# How a nanobody's loops meet a virion structural protein

The starting design was a 123-residue nanobody that sat against the strands and a neighbouring helical stretch of its target, a virion structural protein. All structures and binding effects described here are computed estimates that experiments would have to confirm.

Target sequence: MSNAPFDHRLVIERLRAIVPVLRDVGTAADFKAVQRLPDFPTPAAYVLLAEEAGEPKATGNSSGTARQRVGVIFGVVLAVRSYRYAQLADAADDLQSILDQVRGALVGWVPDLNLARGVQFVTGKVLDSDDTTLLWGEIYSTQHSIGRSQ

Starting nanobody: EVQLVESGGGLVQPGGSLRLSCAASGFSEHPGVQSWVRQAPGKGLEWIGVIGFFGTTRYNPSLKSLVTISRDNSKNTLYLQMNSLRAEDTATYYCARGGFIDLRSLKIGEDIWGQGTTVTVSS

Computed backbone of the complex, before any changes:
């Protein structure tokens, strides 16, 4: 058990294991290292921790035990090949296939035995695109616990 | 709190050019995905174009030859350049920031619209 922030490496490992078509699965630092849209490897995913918030009003909690549920929001940014300039259907098919696999890997998945519920999809949208690359952002939620071990 | 304020509207002669500005207050990191929309008197909303996270622009095909969207991140300002203006371009012009993911801080934002600036094209 850890009191550290949610370990986004669990998401990276899950995606690498379940979605092997992804040529690269990286971190926020890996995402920030890319300077131009065409320079992304495709298909690739980048896992970003967005925020954590304590959940102070859980019903039924023992008042003497200092375990607290923490809501977690994390991002998955996908870079996929786009032929929009010449062939839009190909780009849409690649994105749909990758999204199906990523959402299949994550939705309902329980990353840690201490979690009260599985990962949930929150929202997704296009972040940018050009003739070669489509960048798509996804937001997911989950939770974990912090505090004293029993 | 983030607010969007358009400016640069006014009266212009047919064939003229005009640059509209959309200043953002309260933005901290990256403007994300932003767009321009217009509404002619008595008409519905018409999408003009959008600019993506890395600055790639896309336009309504019927307006593509007349407009250019650009952004200056150092000033938190979005621009709409309009050329060869016609009477039918008379409208209120709005900037918007769609529901957005700030990829540096990964915050989820709500859709935000400005109050609009009016352009009148008249001889």
């Amino acid at each position: 058990m850890s009191n550290a922030p949610f370990d986004h490496r669990l998401v990276i490992e899950r995606l690498r294991a379940i979605v092997p078509v992804l040529r690269d699965v990286g971190t926020a630092a890996d995402f920030k290292a890319v300077q131009r849209l065409p320079d992304f490897p495709t298909p690739a995913a980048y896992v970003l921790l967005a925020e954590e918030a304590g959940e102070p009003k859980a019903t039924g909690n023992s008042s003497g035990t200092a375990r607290q549920r923490v809501g977690v929001i994390f991002g998955v940014v996908l870079a996929v090949r786009s032929y929009r300039y010449a062939q839009l259907a190909d780009a849409a098919d690649d994105l749909q296939s990758i999204l199906d696999q990523v959402r299949g890997a994550l939705v309902g998945w329980v990353p840690d035995l201490n979690l009260a519920r599985g990962v949930q999809f929150v929202t997704g949208k296009v972040l940018d695109s050009d003739d070669t690359t489509l960048l798509w952002g996804e937001i997911y939620s989950t939770q974990h616990s912090i505090g004293r071990s029993q | 709190e983030v607010q969007l304020v358009e400016s640069g509207g006014g009266l212009v002669q047919p064939g003229g050019s005009l640059r509209l500005s959309c200043a953002a207050s309260g933005f901290s990191e990256h403007p994300g995905v932003q767009s321009w929309v217009r509404q002619a008197p008595g008409k519905g909303l018409e999408w003009i174009g959008v600019i993506g996270f890395f600055g790639t622009t896309r336009y309504n095909p019927s307006l593509k030859s007349l407009v250019t969207i650009s952004r200056d991140n150092s000033k938190n300002t979005l621009y709409l350049q309009m050329n060869s203006l016609r009477a039918e371009d008379t409208a209120t012009y709005y900037c918007a920031r769609g529901g957005f993911i700030d990829l540096r801080s990964l915050k989820i934002g709500e859709d935000i619209w400005g109050q609009g600036t009016t352009v009148t094209v008249s001889s």

Residues are numbered sequentially along each chain, without an antibody scheme. Most of the initial contact came from the binder's CDR2 loop. Its F53 made a backbone-to-backbone hydrogen bond with target L127, while its F54 lay among target Q35, F40 and L135. Binder residues 53 to 56 all hydrogen-bonded to target D128. From the other loops, V33 in CDR1 met target L127, and I108 in CDR3 met target I139.

## CDR2 and the strand around target D128

Trial 1 changed T to N at position 56, G to F at 98 and L to R at 106. T56 had hydrogen-bonded to target D128 and rested on S129 and D130. Binder G98 had grazed target K125, and binder L106 had no lasting partner. Should these replacements be adopted, the prediction ran, the target would be held more weakly. No reliable structure emerged to explain why.

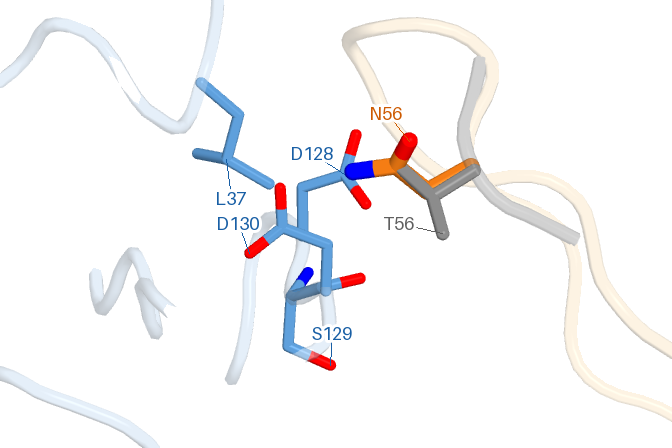
T to N at position 56 near target D128, S129 and D130, with the old side chain gray, the new one orange and target residues blue. Throughout, dashed lines are the polar contacts of just the one model drawn; a bond that most other predictions lack is treated as absent in the text.

Trial 2 changed F to H at position 53, F to M at 54, T to A at 56 and L to F at 106. The two original phenylalanines had covered target F31, L127, Q35, F40 and L135. This binder was predicted to underperform the running best, still the starting design. Its placement was uncertain, but alanine lacks threonine's hydroxyl, and replacing both rings may have loosened the hydrophobic contact.

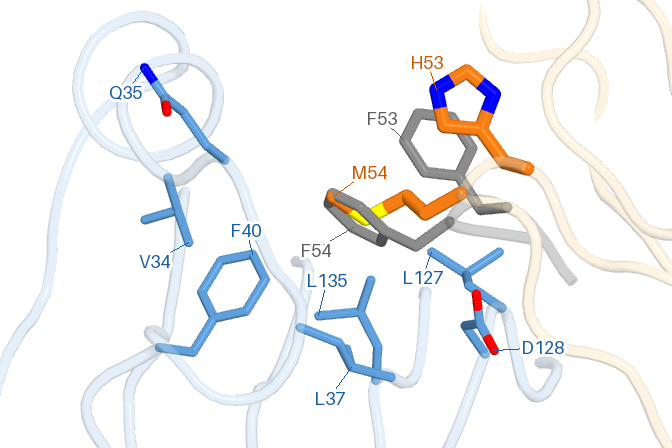
F to M at position 54 and F to H at 53, with target Q35, F40, L127 and L135.

## CDR3 and the target's helical edge

Trial 3 changed L to F at position 103 and G to T at 109. L103 had only brushed target L48, and G109 had made no consistent contact with the target. The computed verdict on this variant: it bound far better, and it became the running best. F103 lay against target F31, K32 and L48, while binder T109 still had no steady partner. The ring probably helped by spanning helix and strand, although neither replacement was tested alone. Elsewhere, binder E29, H30 and I101 gained contact with target K32, F31 and A50 respectively, and binder F53 left target F31.

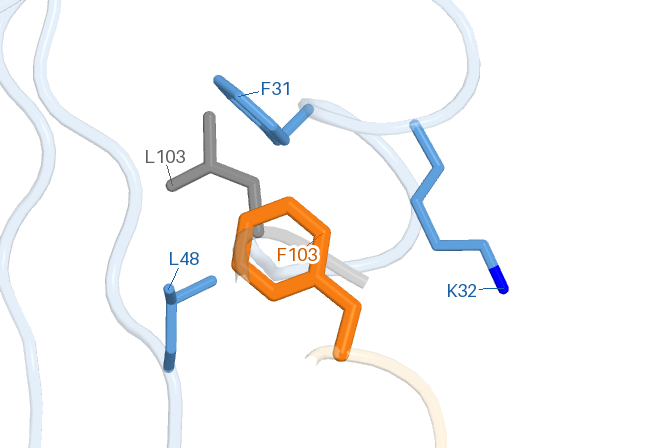
L to F at position 103, with target F31, K32 and L48.

Trial 4 changed F to W at position 54, I to D at 101 and F to Y at 103. F54 had nestled among target residues including L37, F40 and L135. Binder I101 had touched target A50 and I139, and binder F103 had occupied its new site. The variant was expected to be far less able to bind. It could not be placed confidently, but extra bulk at 54 and added polarity at 101 and 103 could each disturb a largely nonpolar fit.

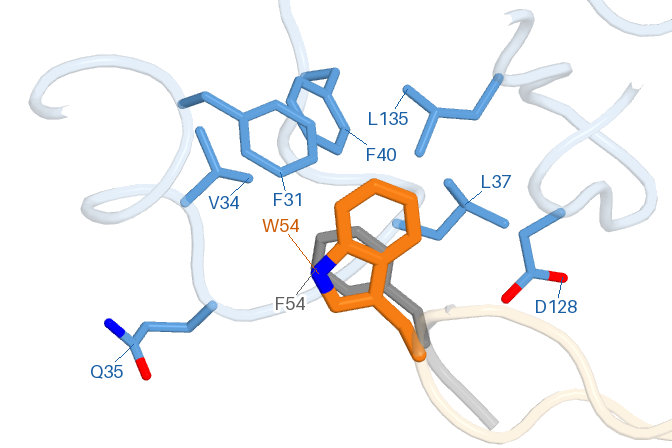
F to W at position 54, with target F31, L37, F40 and L135.

## Both loops along the target's strands

Trial 5 changed G to N at position 52, F to L at 103, L to G at 106 and I to S at 108. G52 had skimmed target L127 and D128, and binder F103 had leaned on the helical edge. Binder L106 and I108 had both hydrogen-bonded through their backbones to target E51, with I108 also covering target I73 and I139. With these replacements, the target was predicted to be held far more weakly. No dependable arrangement was found, though shrinking three hydrophobic side chains plausibly cost CDR3 much of its grip.

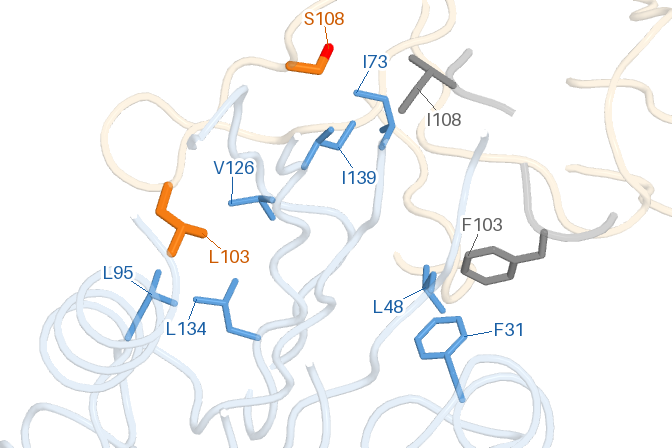
F to L at position 103 and I to S at 108, with target F31, L48, I73 and I139.

Trial 6 changed G to K at position 55 and G to E at 99. These glycines had made backbone hydrogen bonds to target D128 and K125 respectively. In modelled binding, this version fell far behind the running best, and its geometry was unresolved. The new charges looked complementary on paper, but the loops may have needed glycine's small size and backbone freedom.

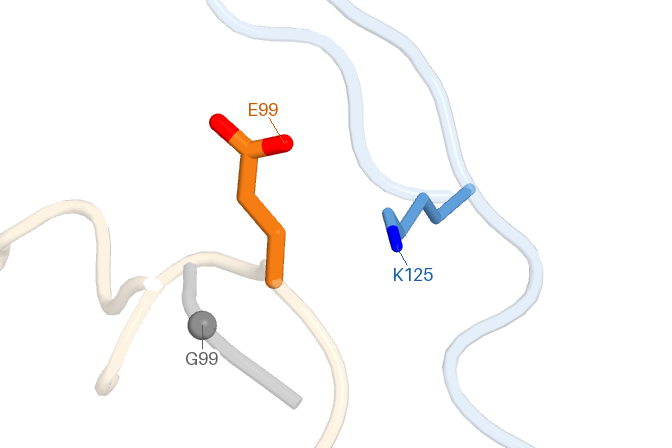
G to E at position 99, with target K125.

Trial 7 changed F to E at position 53, F to W at 54 and K to R at 107. The phenylalanines had held target L127 and the pocket around F40, while binder K107 had lightly touched target A50 and E51. The prediction here: far worse binding. The nanobody sat differently, with its W54 against target P5, H8 and L49 and hydrogen-bonded to H8. Binder E53 only grazed target L49, and binder R107 had no stable partner. A charge beside target L127, a bulkier ring, or both may have dislodged CDR2.

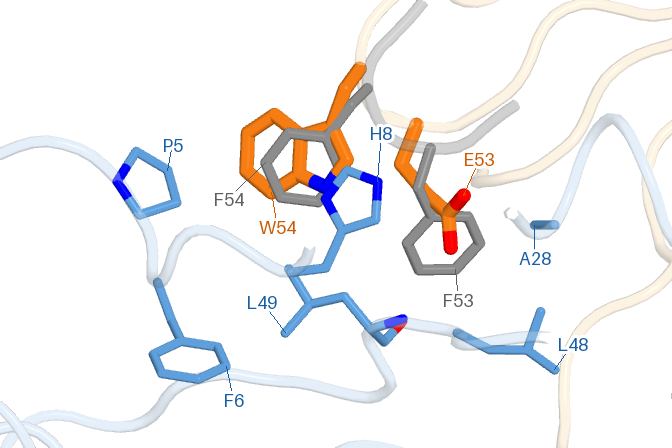
F to W at position 54 and F to E at 53, with target P5, H8 and L49.

Trial 8 changed L to G at position 106 and K to L at 107. L106 had rested on target A50 and paired with the E51 backbone, while binder K107 had only skimmed both. The variant was expected to leave the binder about as able to bind, and it was not kept. G106 made just glancing contact, but L107 met target E51, and binder I108 settled against target A50 and E51. Those gains may have offset the missing leucine at 106.

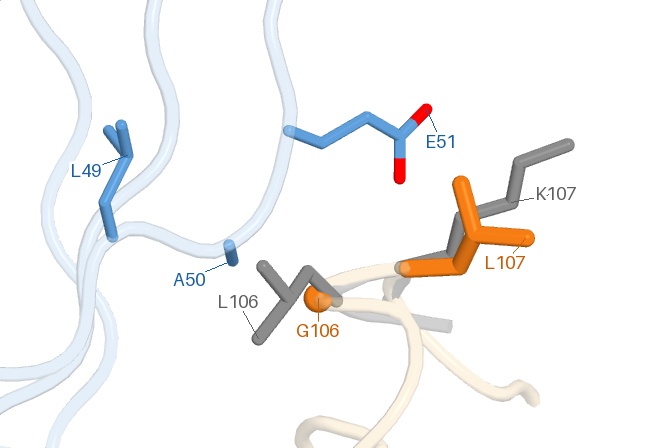
L to G at position 106 and K to L at 107, with target L49, A50 and E51.

Trial 9 changed R to L at position 58, G to D at 99 and I to R at 101. R58 had brushed target S129 and D130, G99 had bonded to target K125, and I101 had lain on target A50 and I139. Were these adopted, the computed hold on the target would be far weaker. No trustworthy structure resulted. Losing the glycine and putting a charge on a nonpolar patch were both plausible causes.

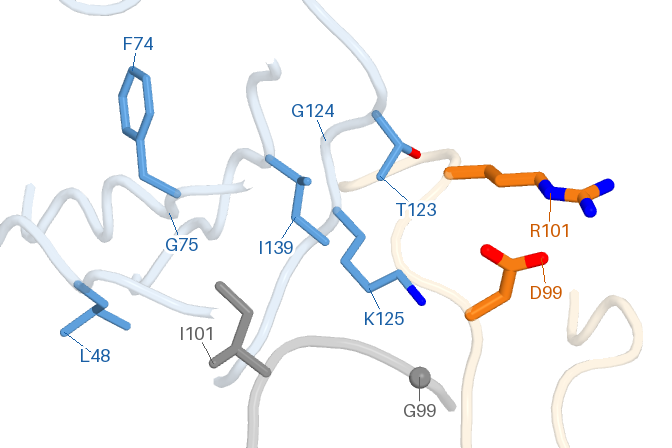
I to R at position 101 and G to D at 99, with target L48, K125 and I139.

Trial 10 changed H to M at position 30, G to Y at 55, T to Q at 56 and F to V at 100. H30 had touched target F31, and binder G55 and T56 had bonded to target D128. Binder F100 had spread across target V77, L127, G137 and I139. This binder was predicted to underperform the running best by a wide margin, with no clear placement. Valine probably could not cover the ring's patch, and tyrosine may have strained the CDR2 turn.

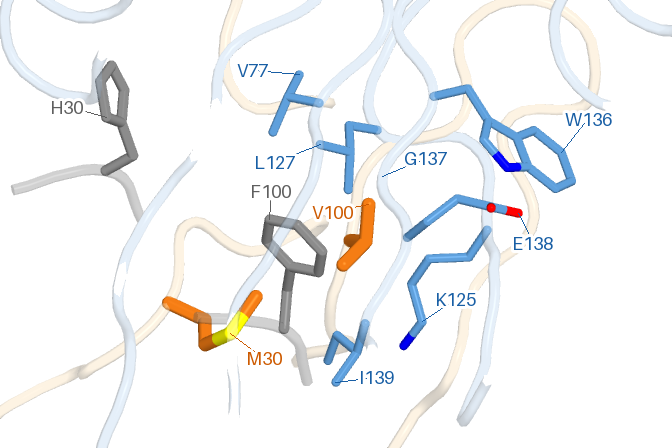
F to V at position 100 and H to M at 30, with target V77, L127, G137 and I139.

## Around target A50, L127 and I139

Trial 11 changed V to L at position 33, G to D at 98 and L to D at 106. V33 had contacted target L127, G98 had grazed target K125, and L106 had met target A50 and E51. The predicted result: better binding, and a new running best. L33 and D98 kept their predecessors' contacts, while D106 stayed on target A50 without the E51 backbone bond. Binder F103 gained a backbone hydrogen bond to target K32, and binder I108 pressed against target E51, though binder E29 and H30 left the helix. Added negative charge may have suited target K32 and K125, but no single replacement could be credited.

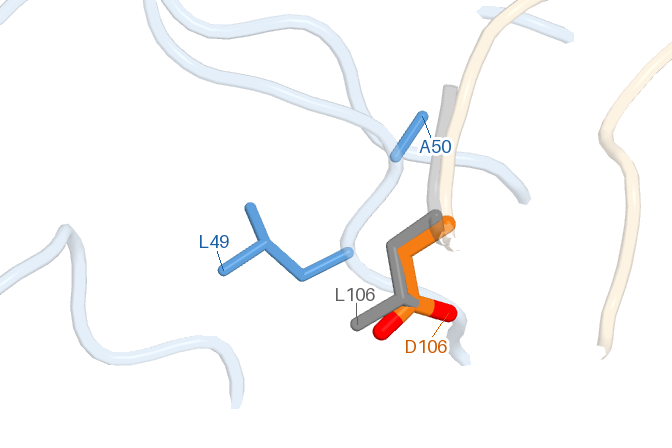
L to D at position 106, with target L49 and A50.

Trial 12 changed F to L at position 53, T to Y at 56 and F to G at 100. F53 and T56 had lined the target from L127 to D130, while binder F100 had covered target V77, L127 and G137 through I139. The variant was expected to be far less able to bind. Its position was uncertain, and removing the whole side chain at 100 seemed the likeliest cause.

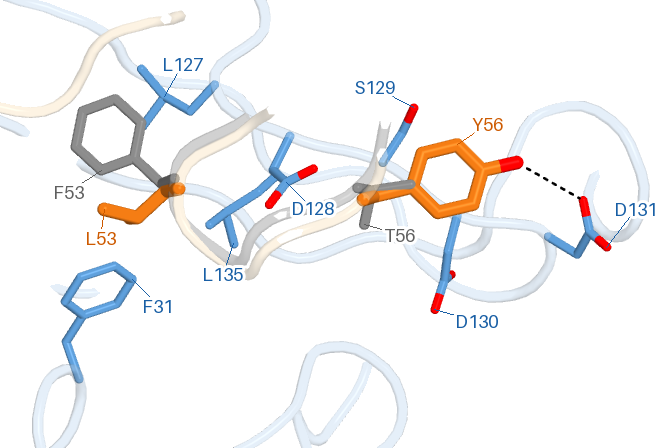
T to Y at position 56 and F to L at 53, with target L127, D128 and D130.

Trial 13 changed R to Y at position 58, F to R at 100 and I to L at 108. R58 had skimmed target S129 through D131. Binder F100 and I108 had shared target I139, with I108 also reaching target A50, E51 and I73. With this set in place, the target was predicted to be held far more weakly. No convincing complex emerged, but arginine was probably a poor match for the nonpolar surface under position 100.

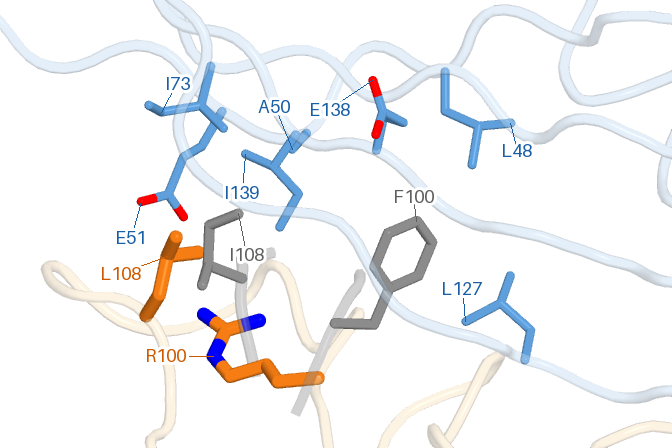
I to L at position 108 and F to R at 100, with target A50, I73, L127 and I139.

Trial 14 changed I to L at position 101 and D to S at 106. Both old residues had touched target A50, and I101 had also reached target I139. This binder trailed the running best in predicted binding. L101 lay on target L48 and A50, while binder S106 made only light contact. Binder E29 gained a salt bridge with target K32, and binder H30 returned to target F31. However, binder F103 lost its bond to target K32, binder I108 its close fit against target E51, and binder D111 its salt bridge with target K125. The CDR3 losses apparently outweighed the CDR1 gains.

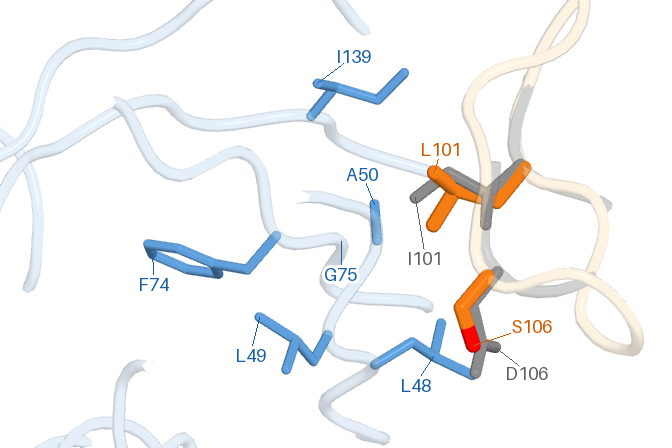
I to L at position 101 and D to S at 106, with target L48, A50 and I139.

## The CDR2 turn between target L37 and D128

Trial 15 changed G to D at position 52, F to L at 54, R to K at 58 and G to E at 99. G52 and R58 had lightly touched the stretch around target D128. Binder F54 had filled its pocket, and binder G99 had bonded to target K125. The computed outcome: far worse binding, without a reliable structure. Aspartate may have repelled target D128, though the lost ring or the lost glycine at 99 could also have been responsible.

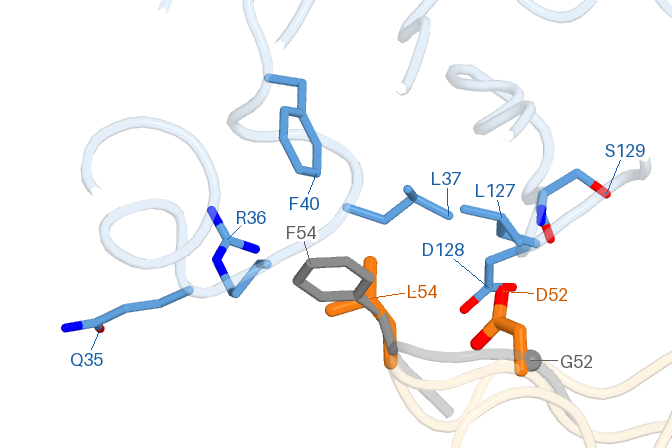
F to L at position 54 and G to D at 52, with target L37, F40, L127 and D128.

Trial 16 changed L back to V at position 33, F to V at 53, T to Y at 56 and D to E at 98. L33 and F53 had rested on target L127, T56 had met target D128 through D130, and D98 had grazed target K125. The variant was expected to leave the binder better able to bind, and it became the running best. V53 kept the backbone bonds to target L127 and D128, and binder V33 and E98 had unchanged partners. Y56 now lay against target L37, D128 and D130, with a backbone hydrogen bond to D128. Its longer reach may have helped, although it was not tested alone. The same tyrosine had appeared in trial 12, suggesting that its companions caused that setback.

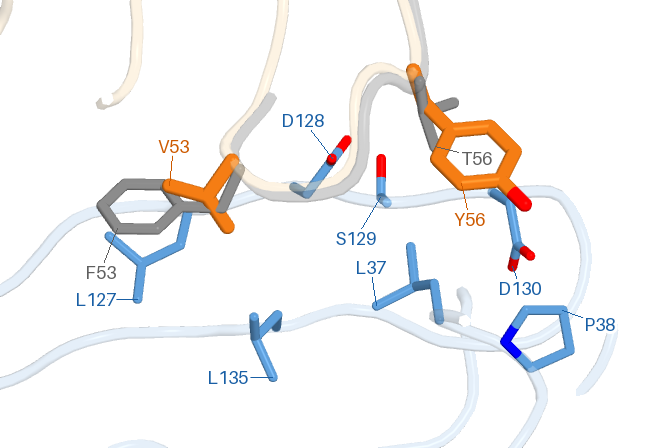
T to Y at position 56 and F to V at 53, with target L37, L127, D128 and D130.

Trial 17 changed V to Y at position 53, R to K at 58 and F to M at 100. V53 had paired with target L127, R58 had hydrogen-bonded to target S129, and F100 had covered the patch around target G137. Should these be adopted, the modelled hold would be far weaker. No firm placement was available to separate their effects, but flexible methionine may have been a poor substitute for a flat ring.

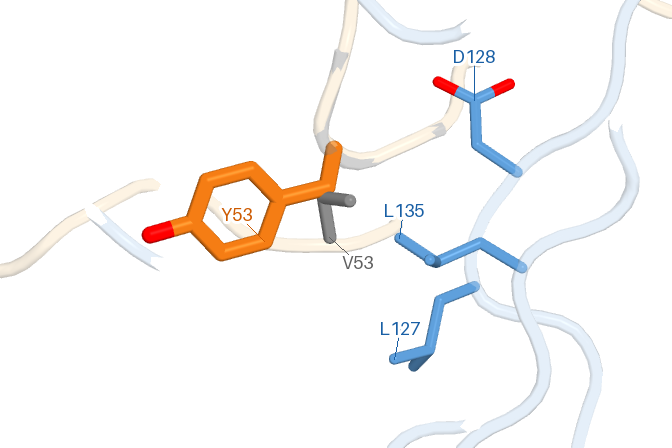
V to Y at position 53, with target L127, D128 and L135.

Trial 18 changed G to N at position 52 and Y to K at 56. G52 had just reached target L127 and D128, while binder Y56 had spanned target L37, D128 and D130. This binder was predicted to fall far short of the running best, and its arrangement was unclear. Asparagine may have crowded the target strand, while lysine gave up the aromatic surface beside target L37.

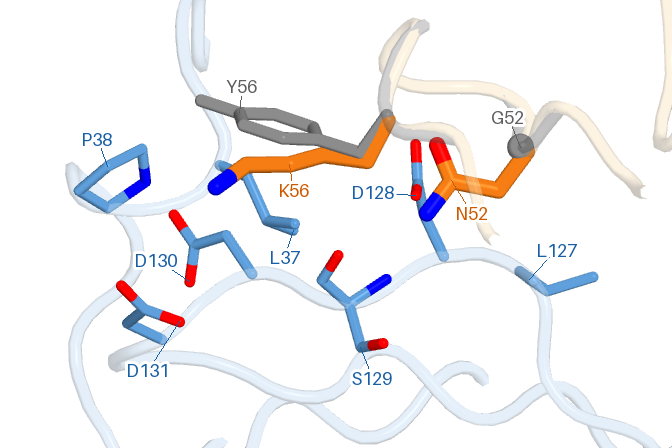
Y to K at position 56 and G to N at 52, with target L37, L127, D128 and D130.

## What this target wants from a binder

The best design overall came from trial 16 and was predicted to bind far better than the start, with a confidently modelled interface. It differed from the start by carrying V53, Y56, E98, F103, D106 and T109.

Final nanobody: EVQLVESGGGLVQPGGSLRLSCAASGFSEHPGVQSWVRQAPGKGLEWIGVIGVFGYTRYNPSLKSLVTISRDNSKNTLYLQMNSLRAEDTATYYCAREGFIDFRSDKITEDIWGQGTTVTVSS

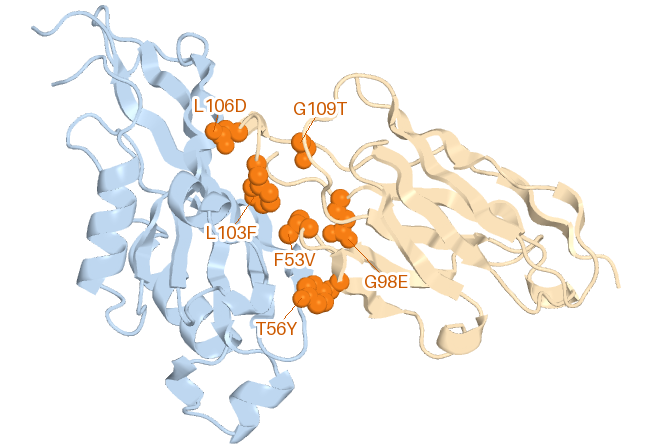
The whole final complex, with the target pale blue, the binder pale orange and side chains that differ from the start as orange spheres.

In CDR2, the predictions favored a backbone hydrogen-bonded to target L127 and D128, with phenylalanine at 54 against target L37, F40 and L135. Valine sufficed at binder position 53, alongside a tyrosine at 56 that reached target L37 and an arginine at 58 that bonded to target S129.

In CDR3, they favored broad hydrophobic cover: phenylalanine at 100 over target V77, L127 and I139, another at 103 between target F31 and L48, and isoleucines at 101 and 108 around target A50. Acidic residues complemented this surface, with binder D106 and D111 forming salt bridges to target K32 and K125 in the final model.

The predictions disfavored variants that replaced binder glycines 52, 55 or 99, exchanged F54 or F100, or put a charge at 53, 100 or 101. Those replacements always came with others, so each warning is an inference from grouped changes.